The target is an anti-sigma factor antagonist from Streptomycetaceae: MAPLAVEVRRTPSNAAVCTLSGDLDIETLEPAREALDHLLAQRPPALVVDLGRVDFCDSSGLNLLLQTRMAAAEADLPFHLAALSGPVRHLLELTGAKAVFTIHDTVDAALPADR

The starting binder is a nanobody (VHH) of 126 residues: EVQLLESGGGLVQAGDSLRLSCAASGRTSSRYNYGWFRQAPGKEREFVAAIRPSGTIKYYADSVKGRFTISRDNAKNTVYLQMNSLKPEDTAIYYCAATVDPKNLDLFGAESYDYWGQGTQVTVSS

Folding the sequences together gives this model.
């Protein structure tokens, strides 16, 4: 199984971008959970999850995204998904979960235009 | 207590690559988070990159994302910063830093780090 790599950055407007690479599933998701929990605690003006390099996502990976959305909503924090890979897009469509997320084609589209 | 020593700095031209190393000695542990910071003349120290103990979670300043890569070798107690596509704006003294418990769970802030190296100069000419 491919390990999950997580990269985090803050943009000039201080939005947080979390990029996930590899498999997002029951056995690999814990680094993503840790990073997302820490970012939520920092309360950035926005949190964007870049999913363009996610090769596989199961129901546990989807549940992590749903839980993160709920926590962001509780904190009044804008939460966006960006650059869905084919596997992630398919899972969201299959489960009907696409409608509950704010989704952008690219990370840049999810961020304020002046930076 | 841990001691940090940076190396690998130098004078290069824009577009070149350079690899910095940070050797940790003393009471080392695989549980340290490591960070790289830099300070250009007349500017405040700024965050460059950080890496958590496992190496699976990495942090980058927006200005270096895609050009710089942080990595670690726990067997050698060494942290690396691979710097590609260098620009004159990257000219600075680069500092390695370490902490076990980052303040407020925040690796971007210099105040989270307990231990600091002396720095290594990187100069990028056009």
């Amino acid at each position: 199984m491919a390990p999950l790599a997580v990269e985090v950055r803050r943009t000039p407007s201080n939005a947080a971008v979390c990029t996930l690479s590899g498999d997002l599933d029951i056995e690999t998701l814990e680094p993503a959970r840790e990073a997302l929990d820490h970012l939520l605690a920092q309360r950035p003006p926005a949190l964007v999850v870049d999913l363009g390099r996610v090769d596989f996502c199961d129901s546990s990976g989807l549940n992590l995204l749903l839980q993160t959305r709920m926590a962001a909503a509780e904190a009044d924090l804008p939460f966006h998904l960006a650059a869905l890979s084919g596997p992630v897009r398919h899972l969201l469509e299959l489960t009907g979960a696409k409608a509950v997320f704010t989704i952008h084609d690219t990370v840049d589209a999810a961020l304020p235009a002046d930076r | 207590e841990v001691q940090l020593l940076e190396s690998g700095g130098g004078l290069v031209q824009a577009g070149d690559s350079l690899r910095l190393s940070c050797a940790a000695s003393g009471r080392t542990s695989s549980r340290y988070n490591y960070g790289w910071f830099r300070q250009a003349p007349g500017k405040e120290r700024e965050f460059v990159a950080a890496i958590r103990p496992s190496g699976t979670i990495k942090y980058y300043a927006d200005s270096v994302k895609g050009r710089f890569t942080i990595s670690r070798d726990n067997a050698k107690n060494t942290v690396y910063l691979q710097m590609n596509s260098l620009k004159p704006e990257d000219t600075a003294i680069y500092y390695c830093a370490a902490t076990v418990d980052p303040k407020n769970l925040d690796l971007f802030g210099a105040e989270s780090y307990d231990y600091w190296g002396q720095g290594t100069q990187v100069t990028v000419s056009s």

Residues are numbered sequentially along each chain, not by an antibody scheme. The site on the target comprises a strand, A5 to T11, and a helical surface that includes P31, E34, A35, H38 and Q42. The binder's CDR2 and adjoining framework pair with the strand through backbone hydrogen bonds, and both CDR2 and CDR3 reach the helix. All structures and binding effects described here are computed, and none is an experimental measurement. Each mutant is compared with the parent sequence, meaning the best design up to that point.

## Mutant 1: L105->F

L105, in the binder's CDR3, rests against target H38 and forms a backbone hydrogen bond to Q42. With L105->F, predicted binding is improved, and the mutation is kept. F105 makes the same contacts, so the gain probably comes from a flat aromatic ring fitting the histidine better than a branched side chain does.

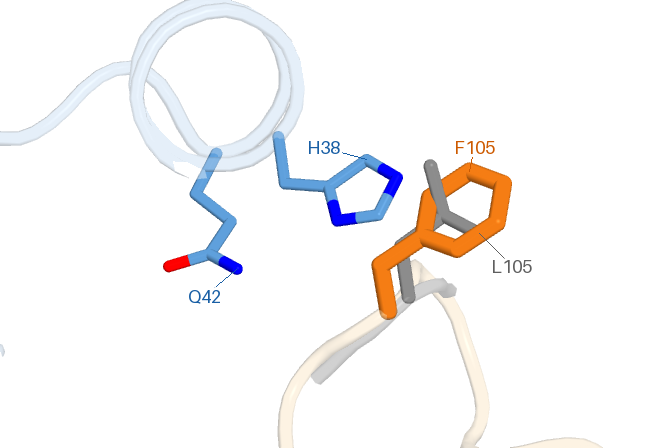
L105->F is shown with the old side chain in gray, the new one in orange, and target H38 and Q42 in blue. The close-ups each come from a single predicted structure, whose polar contacts are dashed; some don't hold up in repeat predictions, and the text doesn't count them.

## Mutant 2: Y59->N

Y59->N replaces a CDR2 tyrosine that lies against V8 of the target strand. Computed binding goes down sharply, so Y59 stays. The mutant cannot be placed reliably on the target. A small, polar asparagine presumably fails to cover the nonpolar valine as the ring does.

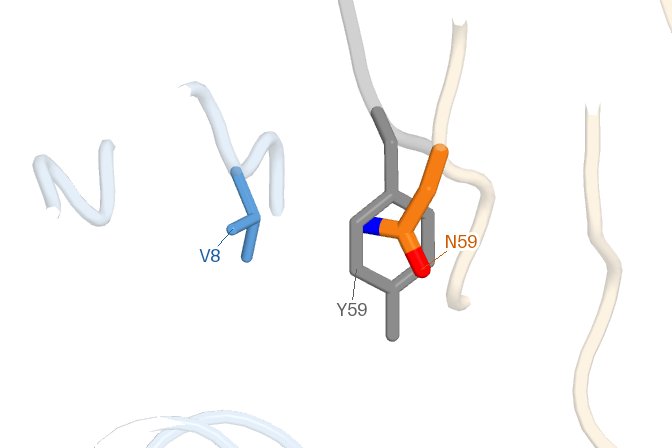
The binder's Y59->N mutation is shown beside target V8.

## Mutant 3: F108->Y

F108->Y adds a hydroxyl to a CDR3 ring that contacts target V8, R9 and R10. This mutant is predicted to bind far more weakly and is set aside. Its bound arrangement is uncertain, but the ring may occupy a snug space with neither room nor a hydrogen-bond partner for the hydroxyl.

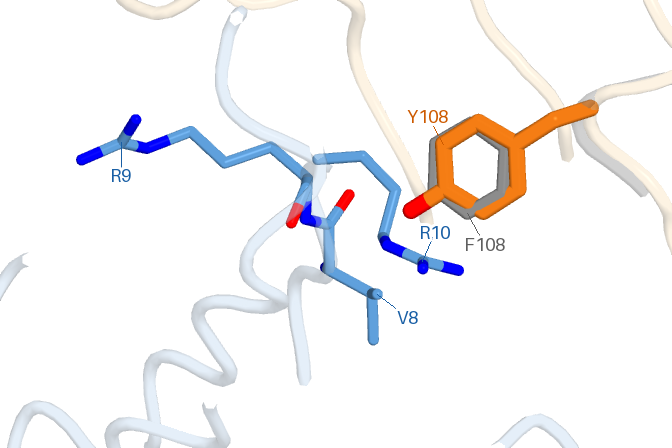
F108->Y is overlaid on the parent's pose, with target V8, R9 and R10.

## Mutant 4: K58->M

The backbone of binder K58, in CDR2, hydrogen-bonds to that of target V6 and V8. K58->M is expected to enhance affinity and joins the parent sequence. M58 pairs with the strand in the same way, so the contacts do not explain the gain. An uncharged side chain may simply be easier to accommodate beside the paired strands.

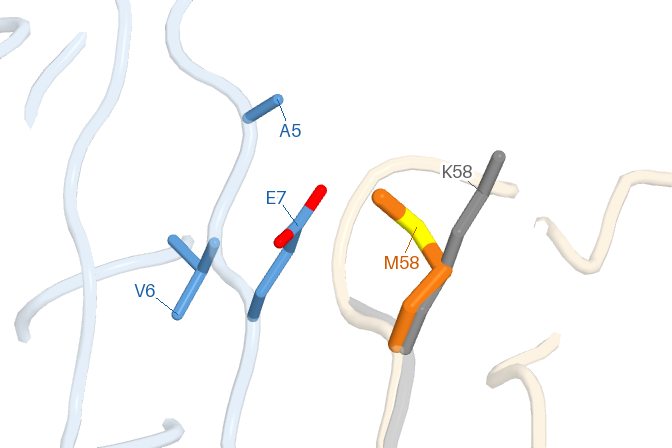
K58->M appears alongside target A5, V6 and E7.

## Mutant 5: T56->L

T56->L alters a CDR2 residue that shares a backbone hydrogen bond with target V6 and, in the current parent sequence, touches P31. The mutant is predicted to bind more tightly and is carried forward. L56 retains both interactions, and its larger hydrocarbon side chain likely suits the nonpolar proline ring better than threonine does.

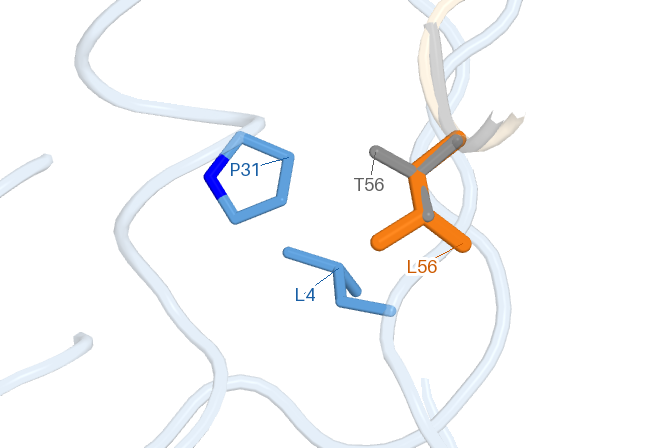
T56->L is drawn with target L4 and P31.

## Mutant 6: I57->S

Binder I57, in CDR2, spans the target's strand and helix, contacting V6, P31, E34 and A35. With I57->S, predicted binding is greatly reduced, and isoleucine is retained. S57 only grazes V6 and P31 and no longer reaches E34 or A35. The short polar side chain probably leaves a largely hydrophobic space unfilled.

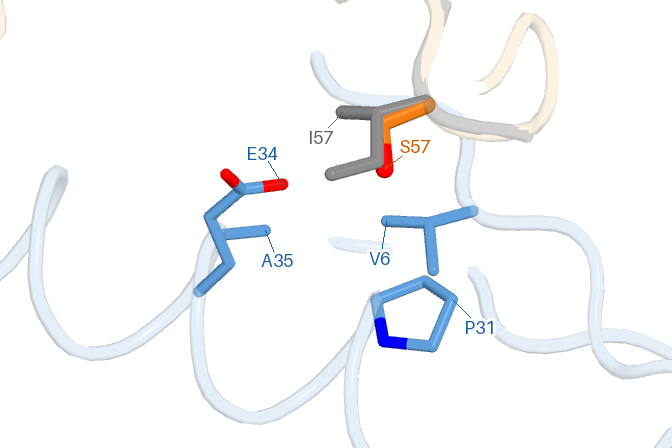
I57->S is shown among target V6, P31, E34 and A35.

## Mutant 7: I57->N

I57->N puts an amide in place of the same isoleucine, between target V6 and helix residues P31, E34 and A35. The mutant is predicted to bind much worse and is dropped. No dependable model of its complex emerges. Asparagine is closer to isoleucine in size than serine is, but burying its polar group here is likely to be costly.

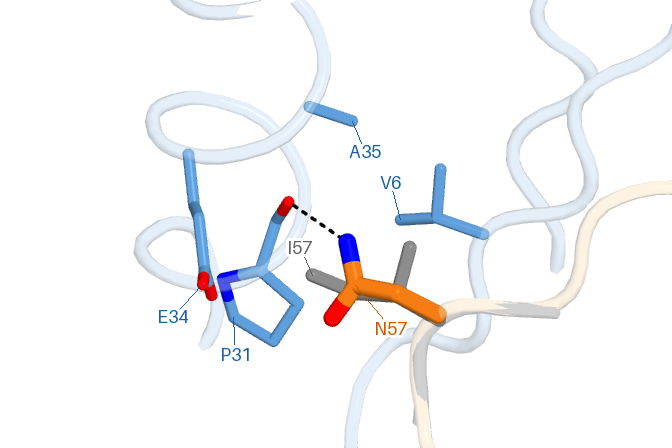
Target V6, P31, E34 and A35 are drawn around I57->N.

## Mutant 8: L56->G

L56->G removes the side chain from the binder residue that leans on target P31 and pairs with the V6 backbone. Computed binding goes down steeply, so the parent sequence keeps L56. G56 preserves the backbone hydrogen bond but loses the proline contact. Together with the gain from T56->L, this suggests that nonpolar bulk against P31 matters, although glycine's flexibility may also loosen CDR2.

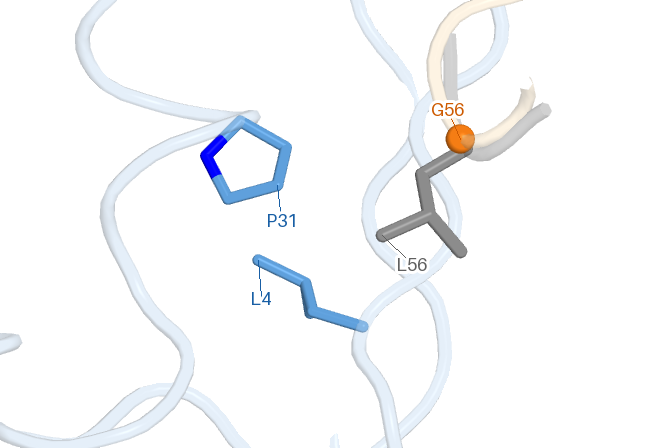
L56->G is shown near target L4 and P31.

## Mutant 9: I57->Y

I57->Y introduces an aromatic ring where the binder's isoleucine meets target V6, P31, E34 and A35. The mutation is expected to reduce affinity substantially and is not adopted. The binder's position becomes too uncertain to assign contacts. A long, rigid tyrosine may be too large to fit between strand and helix.

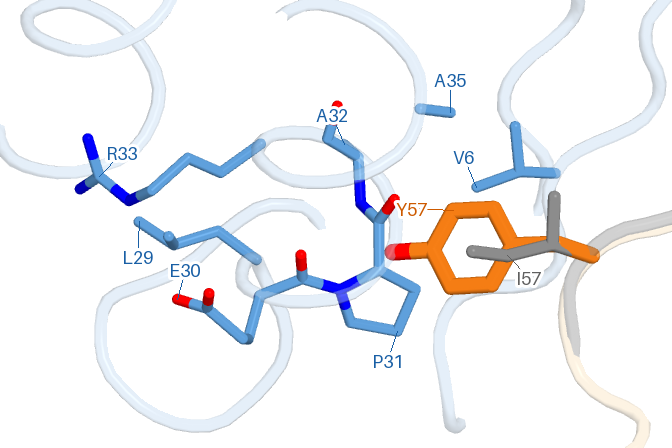
I57->Y is overlaid on the parent's pose, with target residues including V6, P31 and A35.

## Mutant 10: D106->N

Binder D106, in CDR3, makes only glancing contact with target Q42. After D106->N, predicted binding is essentially unchanged, and the parent sequence stays as it is. N106 brushes Q42 just as lightly. Because the mutation removes the charge while keeping a similar shape and polar character, the charge itself appears to matter little.

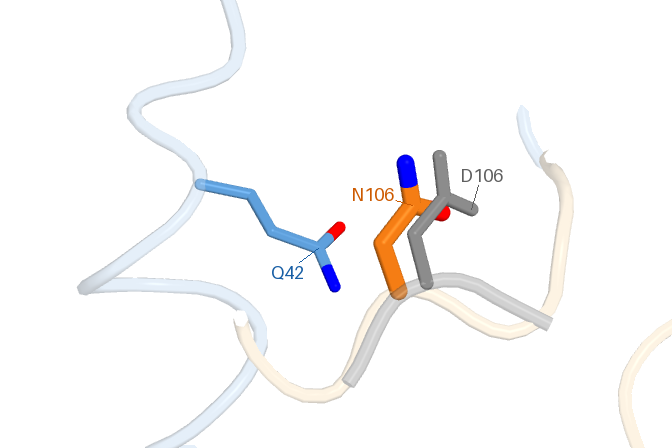
D106->N appears next to target Q42.

## Mutant 11: R52->N

R52->N replaces a CDR2 arginine that forms a salt bridge with target E34. Computed binding goes up, and this mutant becomes the parent sequence. The salt bridge is gone, with N52 scarcely reaching E34, while binder N104 in CDR3 gains a backbone hydrogen bond to target Q42. Salt bridges near solvent often contribute little, and removing the long arginine may let CDR3 settle better against the helix.

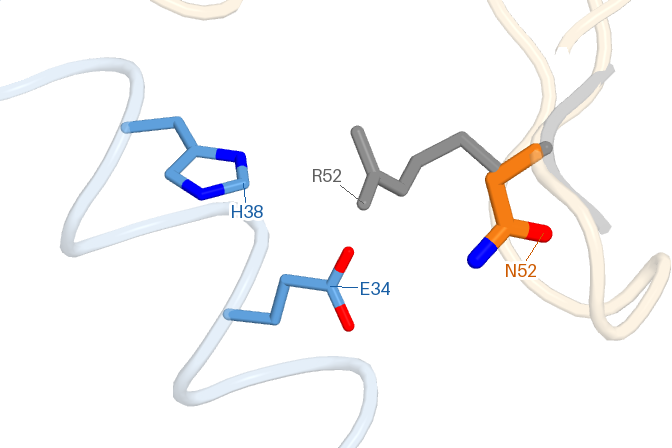
R52->N is drawn with target E34 and H38.

## Mutant 12: I57->M

I57->M substitutes an unbranched hydrophobic side chain at the binder's contact with target V6, P31, E34 and A35. Predicted binding is strongly reduced, and I57 remains. M57 still meets the helix residues but loses V6. Elsewhere, binder M58 picks up a contact with target E7, and N104 loses its hydrogen bond to Q42. Hydrophobicity alone seems insufficient, as isoleucine's compact, branched shape is probably what engages strand and helix together.

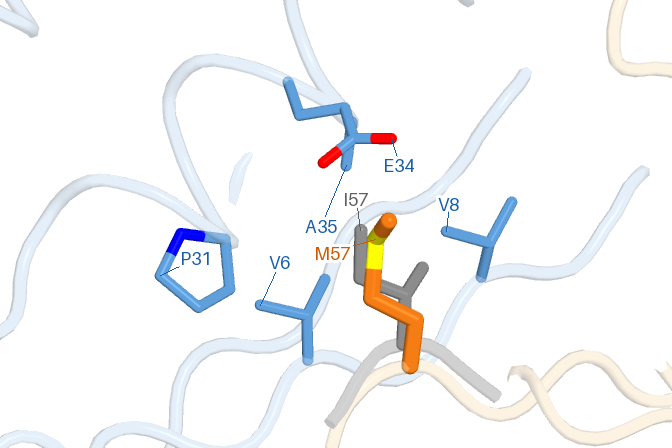
I57->M is shown among target V6, V8, P31, E34 and A35.

## Mutant 13: D106->A

D106->A trims the binder aspartate that lightly touches target Q42 down to a methyl group. The mutant is predicted to bind worse, so D106 is kept. A106 has the same marginal contact, but the backbone hydrogen bond from binder N104 to Q42 disappears. A polar side chain here may help shape CDR3, which would fit the tolerance of asparagine, although that comparison uses an earlier parent sequence.

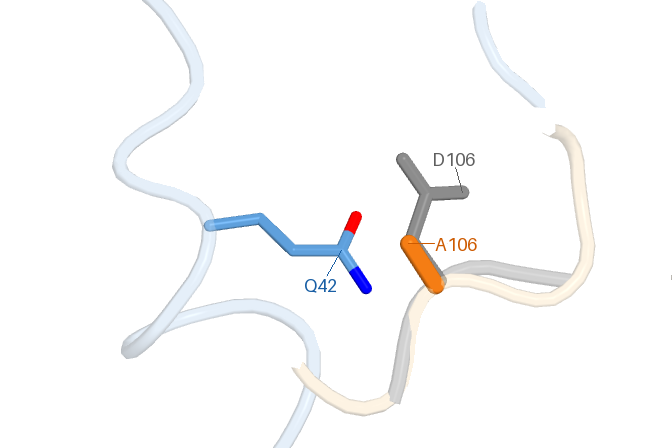
D106->A is shown beside target Q42.

## Mutant 14: F105->H

F105->H changes the CDR3 residue whose ring lies on target H38 and whose backbone bonds to Q42. Computed binding holds about level, and the parent sequence retains F105. H105 keeps both interactions and adds a hydrogen bond to H38. The cost of stripping water from the more polar ring may offset that new bond.

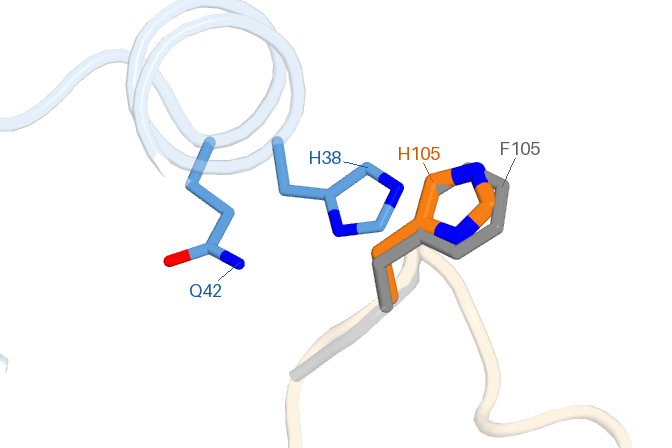
F105->H is drawn with target H38 and Q42.

## Mutant 15: F105->Y

F105->Y adds a hydroxyl to the same binder residue, in contact with target H38 and Q42. Predicted binding is about the same, and F105 stays. Y105 preserves the ring contact and the backbone hydrogen bond. With phenylalanine, histidine and tyrosine performing alike, the advantage over leucine seems to lie in the aromatic ring itself.

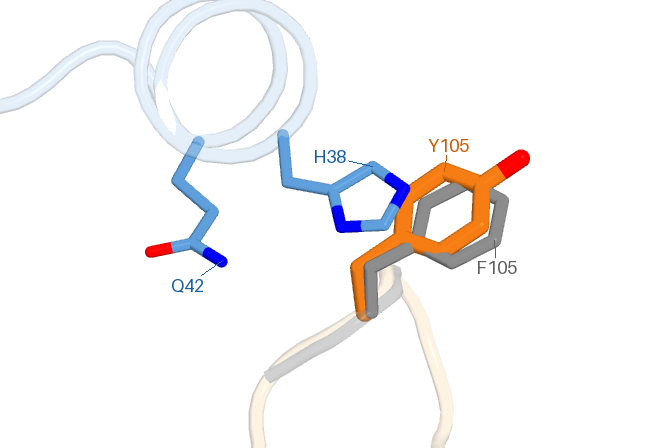
F105->Y appears alongside target H38 and Q42.

## The final design and what the target favors

The best design carries R52->N + T56->L + K58->M + L105->F: EVQLLESGGGLVQAGDSLRLSCAASGRTSSRYNYGWFRQAPGKEREFVAAINPSGLIMYYADSVKGRFTISRDNAKNTVYLQMNSLKPEDTAIYYCAATVDPKNFDLFGAESYDYWGQGTQVTVSS

It is predicted to bind far better than the starting nanobody, and its interface is modelled with confidence.

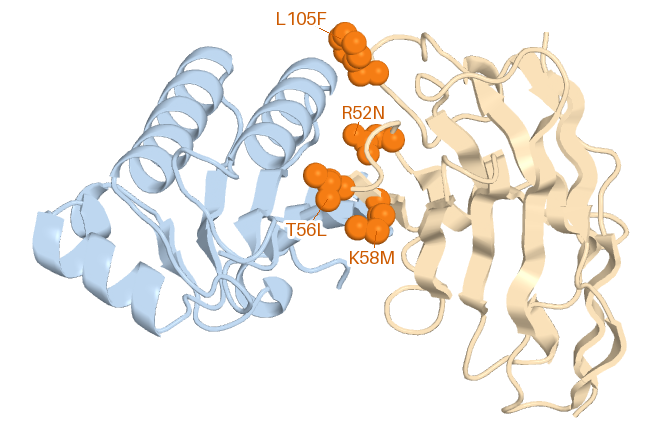
The final complex is shown with the target in pale blue, the binder in pale orange, and side chains that differ from the start as orange spheres.

The predictions favor a binder that pairs its backbone with target V6 and V8 through positions 56, 58 and 60, and surrounds that pairing with closely fitting side chains. Isoleucine is strongly preferred at 57, between strand and helix, over serine, asparagine, tyrosine and even methionine. Leucine suits position 56 against target P31, tyrosine suits 59 over V8, and phenylalanine suits 108 along V8 to R10. Methionine is favored over lysine at 58. The framework salt bridge from binder D62 to target R9 persists, but its contribution is untested.

Along the helix, the predictions favor an aromatic ring at binder position 105 against target H38, with backbone hydrogen bonds from 104 and 105 to Q42. Aspartate or asparagine serves at 106, and asparagine is preferred to arginine at 52 despite the lost salt bridge. The changes to avoid, by these predictions, are glycine at 56, replacement of I57, a small polar residue at 59, alanine at 106 and a hydroxyl on the ring at 108.